Interviewer: The target is the phage tail assembly chaperone TAC from Alicyclobacillus: MRLELNDLQTGAYAMVRDKAPWGLLKRVAKYVGNNEPDADEQDALFAEILSRMVTEWNVKDEDGNDVPIPSKATAEQLDLVDGQIIMRIINHVRNVLAGVNTDPNSETASSTS

The starting binder is a nanobody, numbered sequentially along its chain: EVQLVESGGGVVQPGGSLRLSCAASGSISSIHIMAWYRQAPGKQRELVALILSDGSPGSADSVKGRFTISRVNAKDTVYLQMNSLRPEDTALYYCYMVQLGSRSFRNYWGQGTLVTVSS

In silico complex, binder last:
């Protein structure tokens, strides 16, 4: 699936998997964070999610340098990416991880009884 | 805030079956994963099965083909059907939910329901 990021960075996009690998689902389901999650653990989880779910992108960092796809980028390289881009991708990916249909009618139908 | 309440545990002979239920209540996000974990005495808690919001299931290799996770569309209830039970399945079974918030994930645990497989 292609995510357009052009409104955040001219010409930017990301290709995101339509389904999460079982190993990633286990990692997310094992996450032990609570109301105040450990920032280091949360950062590591999001980095792993990006690494396993983003297959292609043409994103630049704050200095204008090309950033490798998350599976090949260093933590320092990812830290220089616009936070709004990261959040856009994470917001989409968390729907994929949870198997959420973004169609409002499907969500409404699941709540009827 | 979410509450998870398990039921359906009990004592069963090897080869028998049980169905566990987990009822979720409170402020339930549509973006979540529900799961069953188990913990045998002296062992670490382990993932048994998980289910996505669209009903897509997954299970650990140790229970694959014997345990089936499912959910009811009209209710926030998840089931674990356990067939061909073995003594090594004896454990406290926990319902679990992780809500995938945009800024952080939050998890919730039930109190557990005991399953004993013995002759």
């Amino acid at each position: 699936m292609r995510l357009e990021l052009n409104d955040l960075q001219t010409g930017a996009y990301a290709m995101v998997r339509d389904k999460a690998p079982w190993g990633l689902l286990k990692r997310v389901a094992k996450y032990v964070g609570n109301n105040e999650p450990d920032a280091d653990e949360q950062d590591a989880l999001f980095a792993e999610i990006l690494s396993r779910m983003v297959t292609e992108w043409n994103v630049k960092d704050e200095d204008g340098n090309d950033v490798p796809i998350p599976s090949k980028a260093t933590a320092e390289q990812l830290d220089l990416v616009d936070g709004q881009i990261i959040m856009r991708i994470i917001n989409h990916v968390r729907n994929v991880l949870a198997g959420v249909n973004t169609d409002p009618n499907s969500e409404t139908a699941s709540s009827t009884s | 805030e979410v509450q998870l309440v398990e039921s359906g545990g009990g004592v069963v002979q090897p080869g028998g079956s049980l169905r566990l239920s987990c009822a979720a209540s409170g402020s339930i996000s549509s973006i979540h994963i529900m799961a069953w974990y188990r913990q045998a005495p002296g062992k670490q808690r382990e993932l048994v099965a998980l289910i996505l919001s669209d009903g897509s299931p997954g299970s650990a290799d140790s229970v694959k083909g014997r345990f089936t996770i499912s959910r009811v569309n009209a209710k926030d209830t998840v089931y674990l059907q356990m067939n061909s039970l073995r003594p090594e399945d004896t454990a406290l079974y926990y319902c679990y939910m992780v809500q995938l918030g945009s800024r952080s994930f939050r998890n919730y645990w039930g109190q557990g329901t005991l399953v004993t497989v013995s002759s």

How does it sit?

Designer: It lies across several target helices and adjoining loops. The structures and binding effects here all come from computation, with nothing measured. CDR1 meets the target's Arg94, while CDR2 rests on its Trp22, Leu25, Ala98 and Gly99. In CDR3, Leu100 lies against the target's Arg94, Leu97 and Ala98, and Phe105 against a hydrophobic patch around its Phe46. The binder's Tyr37, Tyr96 and Asn107 hydrogen-bond to the target backbone at Ala29 and Tyr31.

Interviewer: With this design as the baseline, what does I31F do? The binder's Ile31, in CDR1, leans on the target's Arg94.

Designer: It is predicted to bind far worse. No reliable complex emerges, so I can only suggest that a large, wholly nonpolar ring fits poorly here.

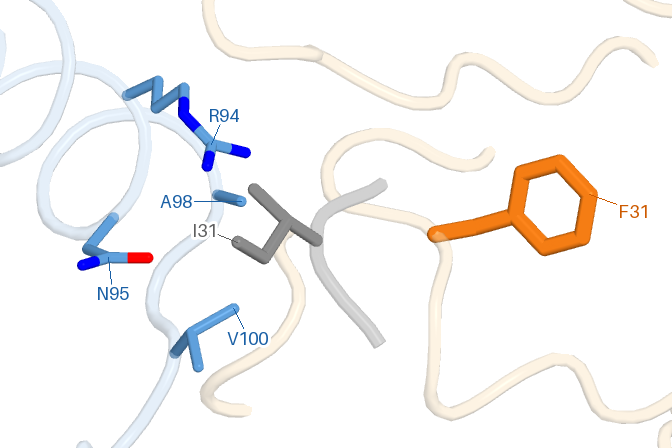
I31F overlaid on the earlier pose near target Arg94 and Asn95, with the old side chain gray, the new one orange and the target blue. These views use one predicted model apiece and draw its polar contacts as dashes; the description keeps to bonds found in a majority of the models.

Interviewer: How about I31E, L52V and S102Y? Besides that Ile31 contact, Leu52 in CDR2 covers target Ala98 and Gly99, and Ser102 in CDR3 grazes target Met87, Ile90, Asn91 and Arg94.

Designer: That brings a large predicted loss. The placement becomes uncertain, and no single replacement can be blamed.

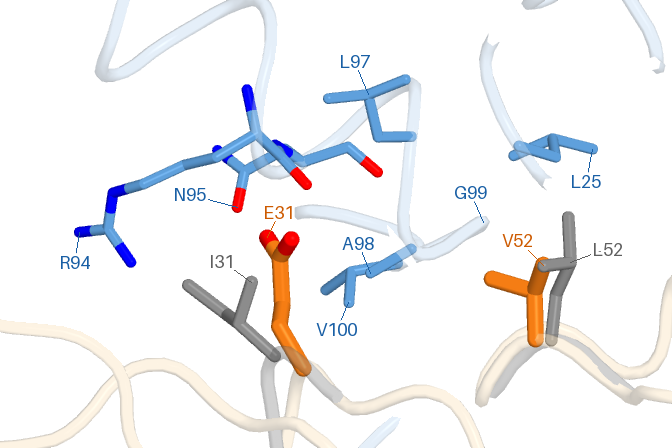
I31E and L52V overlaid on the earlier pose near target Arg94, Ala98 and Gly99.

Interviewer: Take H32F, L52M and S53L. His32 brushes the target's Ala98, Leu52 rests on it, and Ser53 makes a backbone hydrogen bond to it.

Designer: Predicted binding is much weaker, with no dependable pose. Three changes around one small residue may disturb a close fit.

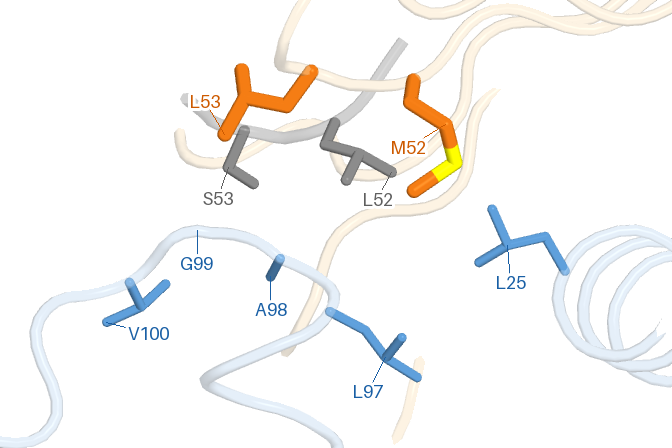
L52M and S53L beside target Leu97, Ala98 and Gly99.

Interviewer: What about I31H, replacing the isoleucine against target Arg94?

Designer: It is predicted to bind better and becomes the baseline. His31 keeps Arg94, adds packing on the target's Asn95, Ala98 and Val100, and hydrogen-bonds to Asn95. Its ring can both pack and make a polar bond, which probably suits this partly polar helix end better than phenylalanine does.

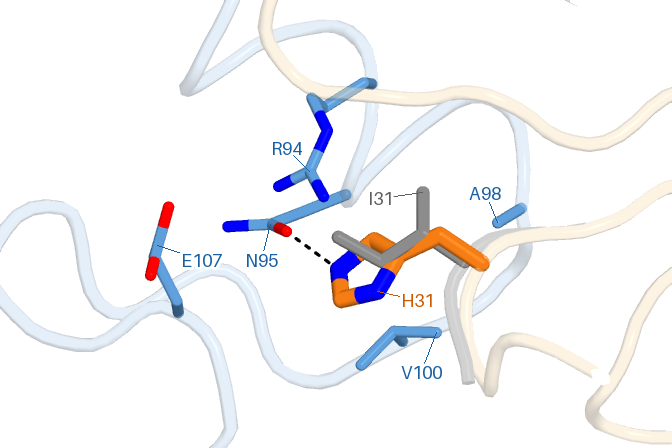
I31H among target Arg94, Asn95, Ala98 and Val100.

Interviewer: Consider D54S, Y96F and F105H. Asp54 touches target Gly99, Tyr96 bonds to the backbone of target Ala29 and Tyr31, and Phe105 meets target Val28, Tyr31, Leu45, Phe46 and Ile49.

Designer: Together they are predicted to diminish binding sharply, and the docking is unresolved. Losing the tyrosine's bonding hydroxyl could hurt, as could a polar ring in a greasy patch.

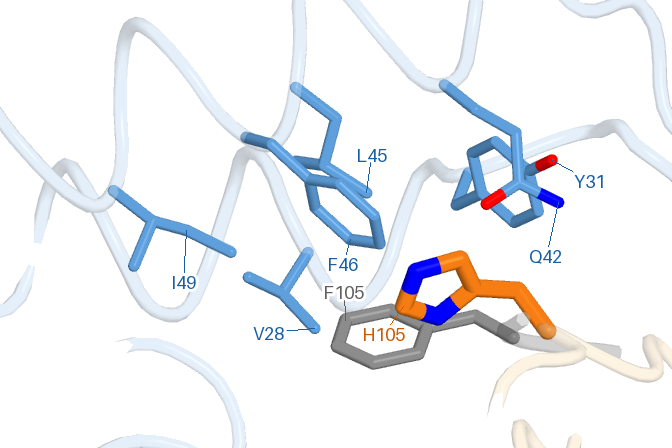
F105H overlaid on the earlier pose near target Val28, Leu45, Phe46 and Ile49.

Interviewer: And S59L, L100F and R103F? Ser59 skims target Trp22, and Arg103 skims target Gln42 and Phe46. Leu100 packs on target Leu97 and Ala98, its backbone bonding to Arg94.

Designer: The variant is predicted to bind worse. Leu59 remains peripheral, Phe100 reaches target Val28, and Phe103 packs on target Phe46, Ile86, Met87 and Ile90. However, the backbone bond to Arg94 disappears, as does binder Tyr96's bond to Ala29. The added bulk may shift CDR3 off those anchors.

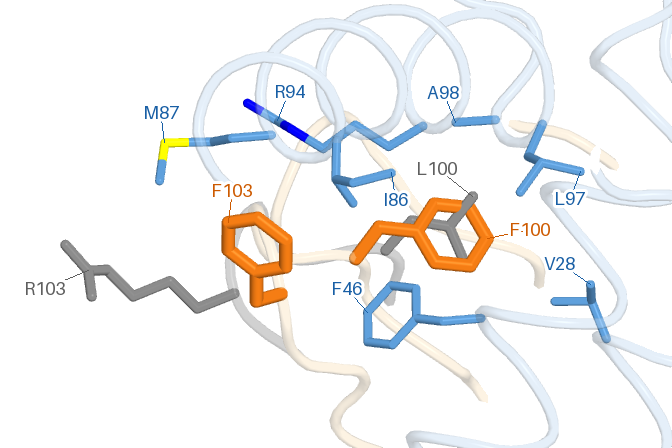
L100F and R103F near target Val28, Phe46, Met87 and Leu97.

Interviewer: What happens with H31T? His31 packs on target Arg94, Asn95, Ala98 and Val100, and bonds to Asn95.

Designer: It is predicted to be strongly deleterious, leaving no trustworthy pose. Threonine can hydrogen-bond, but may be too short to do the histidine's job.

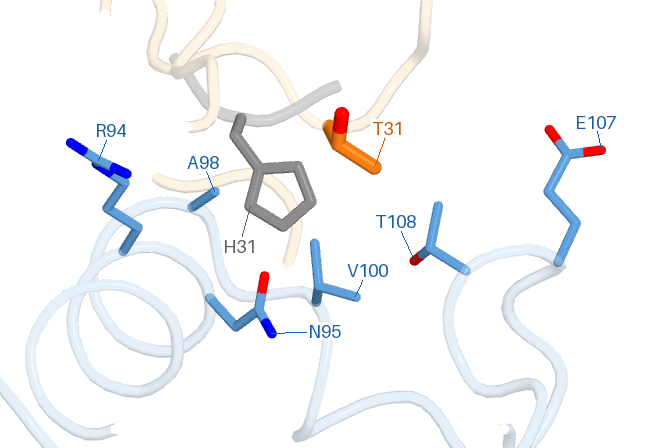
H31T beside target Arg94, Asn95, Ala98 and Val100.

Interviewer: In CDR2, take L50N, L52F and S59N. Leu50 lies on target Trp22 and Leu25, Leu52 on target Ala98 and Gly99, and Ser59 at Trp22's edge.

Designer: The predicted loss is large, and the complex is poorly defined. Asparagine may be too polar for Leu50's hydrophobic partners, or phenylalanine too bulky at 52.

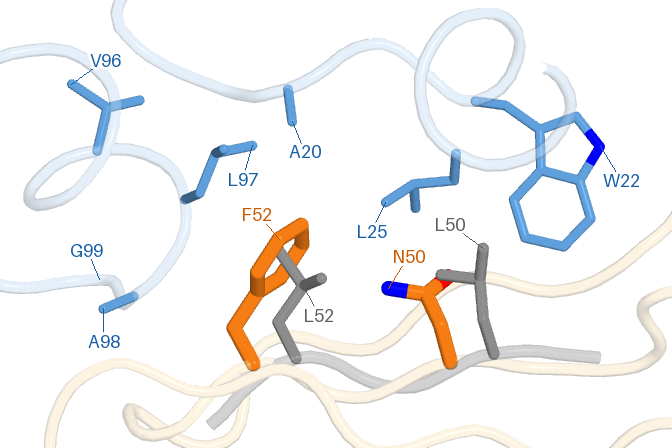
L52F and L50N near target Trp22, Leu25, Ala98 and Gly99.

Interviewer: How do S30R, D54N and S102L fare? Ser30 lightly touches target Ala98 and Val100, Asp54 sits on target Gly99, and Ser102 grazes target Met87, Asn91 and Arg94.

Designer: They are predicted to boost binding, and all three join the baseline. Asn54 hydrogen-bonds to Gly99's backbone, and Leu102 packs on Met87 and Asn91. Arg30 makes only glancing contact, while binder His31 loses Ala98. The new bond and the leucine's larger nonpolar surface are both plausible contributors.

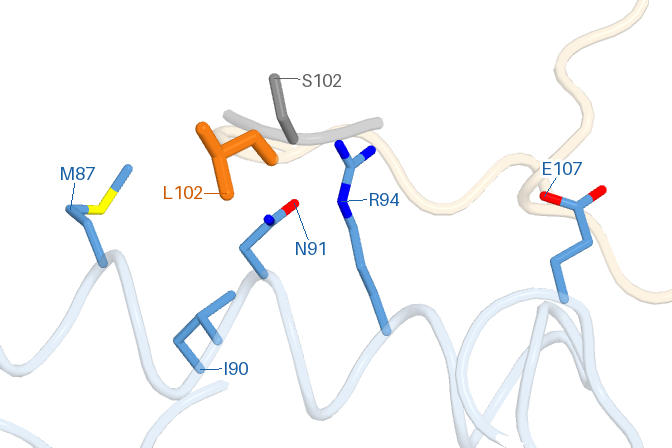
S102L against target Met87, Ile90, Asn91 and Arg94.

Interviewer: Now I33W, G101L and L102F. Ile33 is loosely in touch with target Leu25, Val28, Ala29 and Leu97, and Gly101 with target Phe46 and Arg94. Leu102 rests on target Met87 and Asn91.

Designer: Predicted binding is far weaker. Trp33 packs on Val28 and Ala29, Leu101 only brushes Arg94, and Phe102 keeps just Met87. Binder Arg103 gains a salt bridge to target Asp43, but Tyr96 loses its hold on target Ala29, and Phe105 trades target Ile49 for Val32. I suspect the larger side chains push the anchors out of place.

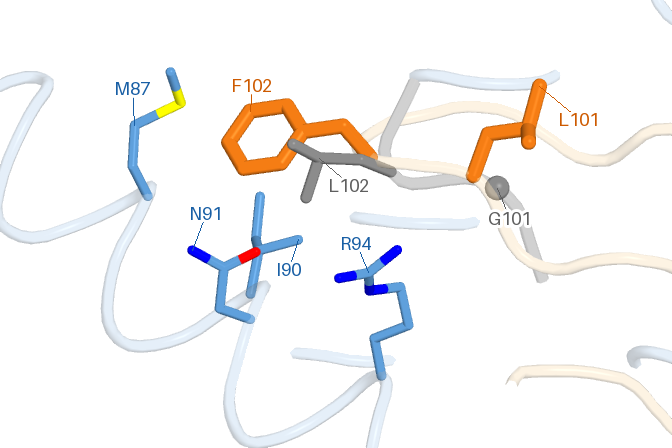
L102F and G101L near target Met87, Ile90, Asn91 and Arg94.

Interviewer: What of P57S, F105L and N107D? Pro57 has no lasting target contact. Phe105 meets target Val28, Leu45, Phe46 and Ile49, while Asn107 bonds to the backbone of target Tyr31 and Val32.

Designer: The combination is predicted to be neutral, so the baseline stays. Ser57 remains out of contact. Leu105 keeps Leu45 and Phe46, loses Val28 and Ile49, and picks up target Tyr31 and a backbone bond to Gln42. Asp107 bonds to target Gly33's backbone instead. Leucine may be an adequate filler, or gains and losses may cancel.

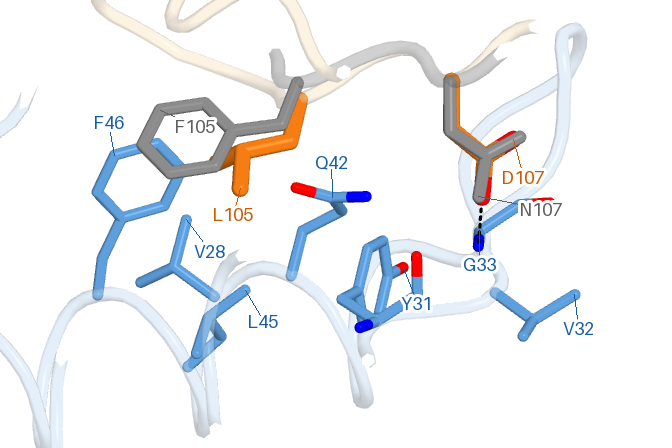
F105L and N107D near target Tyr31, Gly33, Leu45 and Phe46.

Interviewer: Consider L52T, S53Y and L100P. All three original residues contact the target's Ala98, Ser53 through its backbone, and Leu100's backbone also bonds to target Arg94.

Designer: This variant is predicted to bind much worse, with no convincing arrangement. Proline lacks a backbone NH and restricts the loop, while threonine offers less nonpolar surface than leucine. Either could matter.

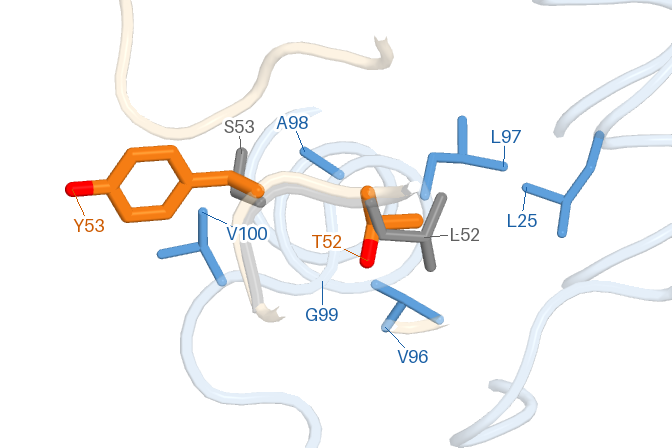
L52T and S53Y overlaid on the earlier pose near target Ala98, Gly99 and Val100.

Interviewer: And S53Y with P57S and N107D? Ser53 bonds to target Ala98's backbone, Pro57 is free, and Asn107 holds target Tyr31 and Val32.

Designer: That gives a predicted gain and a new baseline. Tyr53 keeps the backbone bond and packs on target Val100, as binder Arg30 now does. Asp107 packs on Tyr31 and Val32 and bonds to the backbone of Val32 and Gly33, where NH groups could suit a carboxylate. Ser57 stays free, and Asn54's bond to target Gly99 becomes backbone to backbone. Tyr53 is a tempting explanation, but the neutral variant sharing the other two replacements also carried F105L, which could have masked their benefit.

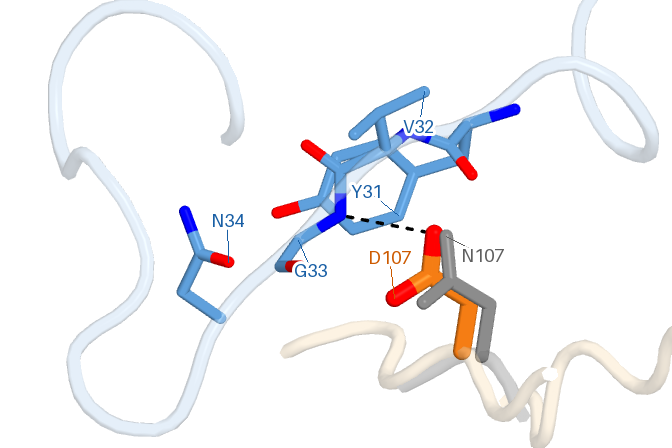
N107D beside target Tyr31, Val32, Gly33 and Asn34.

Interviewer: What does L52D do alone, where Leu52 covers target Ala98 and Gly99?

Designer: It is predicted to diminish binding greatly. Asp52 retains only Ala98, and binder Asn54 loses its backbone bond to Gly99. A charge is probably costly on this nonpolar surface, and the leucine may also help position its neighbors.

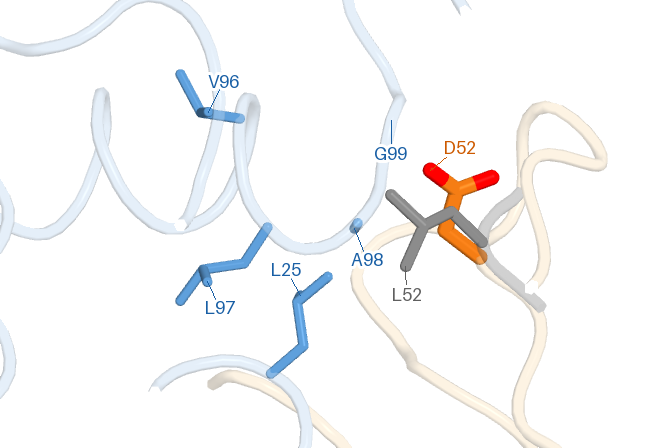
L52D near target Leu25, Leu97, Ala98 and Gly99.

Interviewer: How about L52H, V98I and F105M? Leu52 has those same contacts, the binder's Val98 touches target Val28, and Phe105 fills the patch around target Phe46.

Designer: A large predicted loss follows, without a credible pose. Every variant replacing Leu52 fares badly, so I suspect that position, though the two CDR3 replacements may contribute.

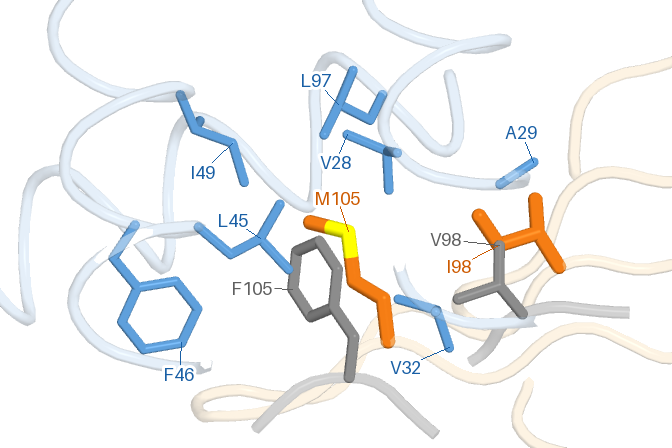
F105M and V98I near target Val28, Leu45, Phe46 and Ile49.

Interviewer: Take H32Y, Y53G and S104P. His32 brushes target Ala98, Tyr53 bonds to it and packs on target Val100, and Ser104 skims target Gln42 and Phe46.

Designer: Predicted binding is considerably weaker. Tyr32 stays marginal, Pro104 touches target Pro37, and binder Arg103 packs on Phe46. Gly53 preserves the backbone bond, but both it and binder Arg30 lose Val100. Uncovering that valine may account for part of the loss.

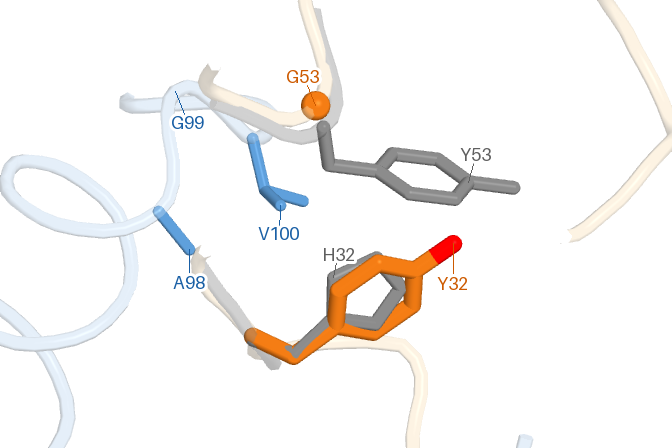
Y53G and H32Y beside target Ala98, Gly99 and Val100.

Interviewer: What about N54D, L102D and R103G? Asn54 bonds to target Gly99, Leu102 packs on target Asn91 and Arg94, and Arg103 grazes target Phe46 and Met87.

Designer: They are predicted to be deleterious. Asp54 keeps the Gly99 contacts, and Gly103 only brushes Phe46. Asp102 makes faint contact and no salt bridge, despite the nearby Arg94. Lost leucine packing is a plausible cause, though it isn't isolated.

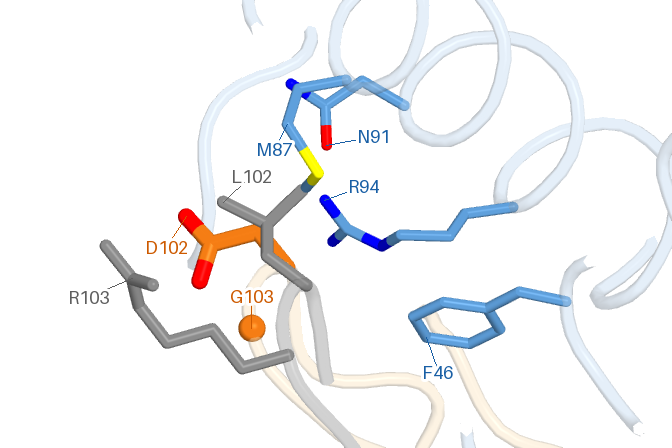
L102D and R103G near target Phe46, Met87, Asn91 and Arg94.

Interviewer: Which design comes out best overall?

Designer: The one carrying S30R, I31H, S53Y, D54N, P57S, S102L and N107D. It is predicted to bind far better than the start, with moderate confidence in the interface. Its sequence is: EVQLVESGGGVVQPGGSLRLSCAASGSISRHHIMAWYRQAPGKQRELVALILYNGSSGSADSVKGRFTISRVNAKDTVYLQMNSLRPEDTALYYCYMVQLGLRSFRDYWGQGTLVTVSS

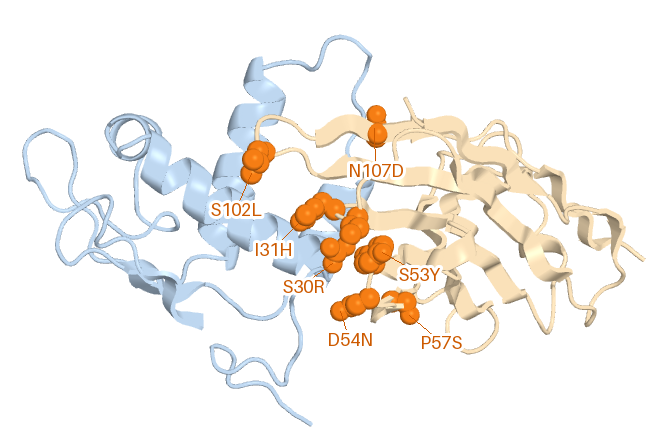
The final complex, with the target pale blue, the binder pale orange and side chains that differ from the start as orange spheres.

Interviewer: So what does this target want from a binder?

Designer: The predictions favor close nonpolar packing held by hydrogen bonds, mostly to the target's backbone. Single replacements give the firmest lessons: histidine at binder position 31, bonding to target Asn95, and leucine at 52, covering target Ala98 and Gly99.

Grouped replacements more tentatively favor Tyr53 against target Val100, Asn54 beside target Gly99, and Asp107 at the target's Val32 and Gly33. They also support leucines at binder positions 50, 100 and 102, and phenylalanine or perhaps leucine at 105, against the patch around target Phe46. The binder's Tyr37 and Tyr96 anchor the backbone at target Ala29.

The predictions disfavor phenylalanine or threonine at 31, a negative charge at 52, and added bulk that gains contacts while the existing backbone hydrogen bonds are lost.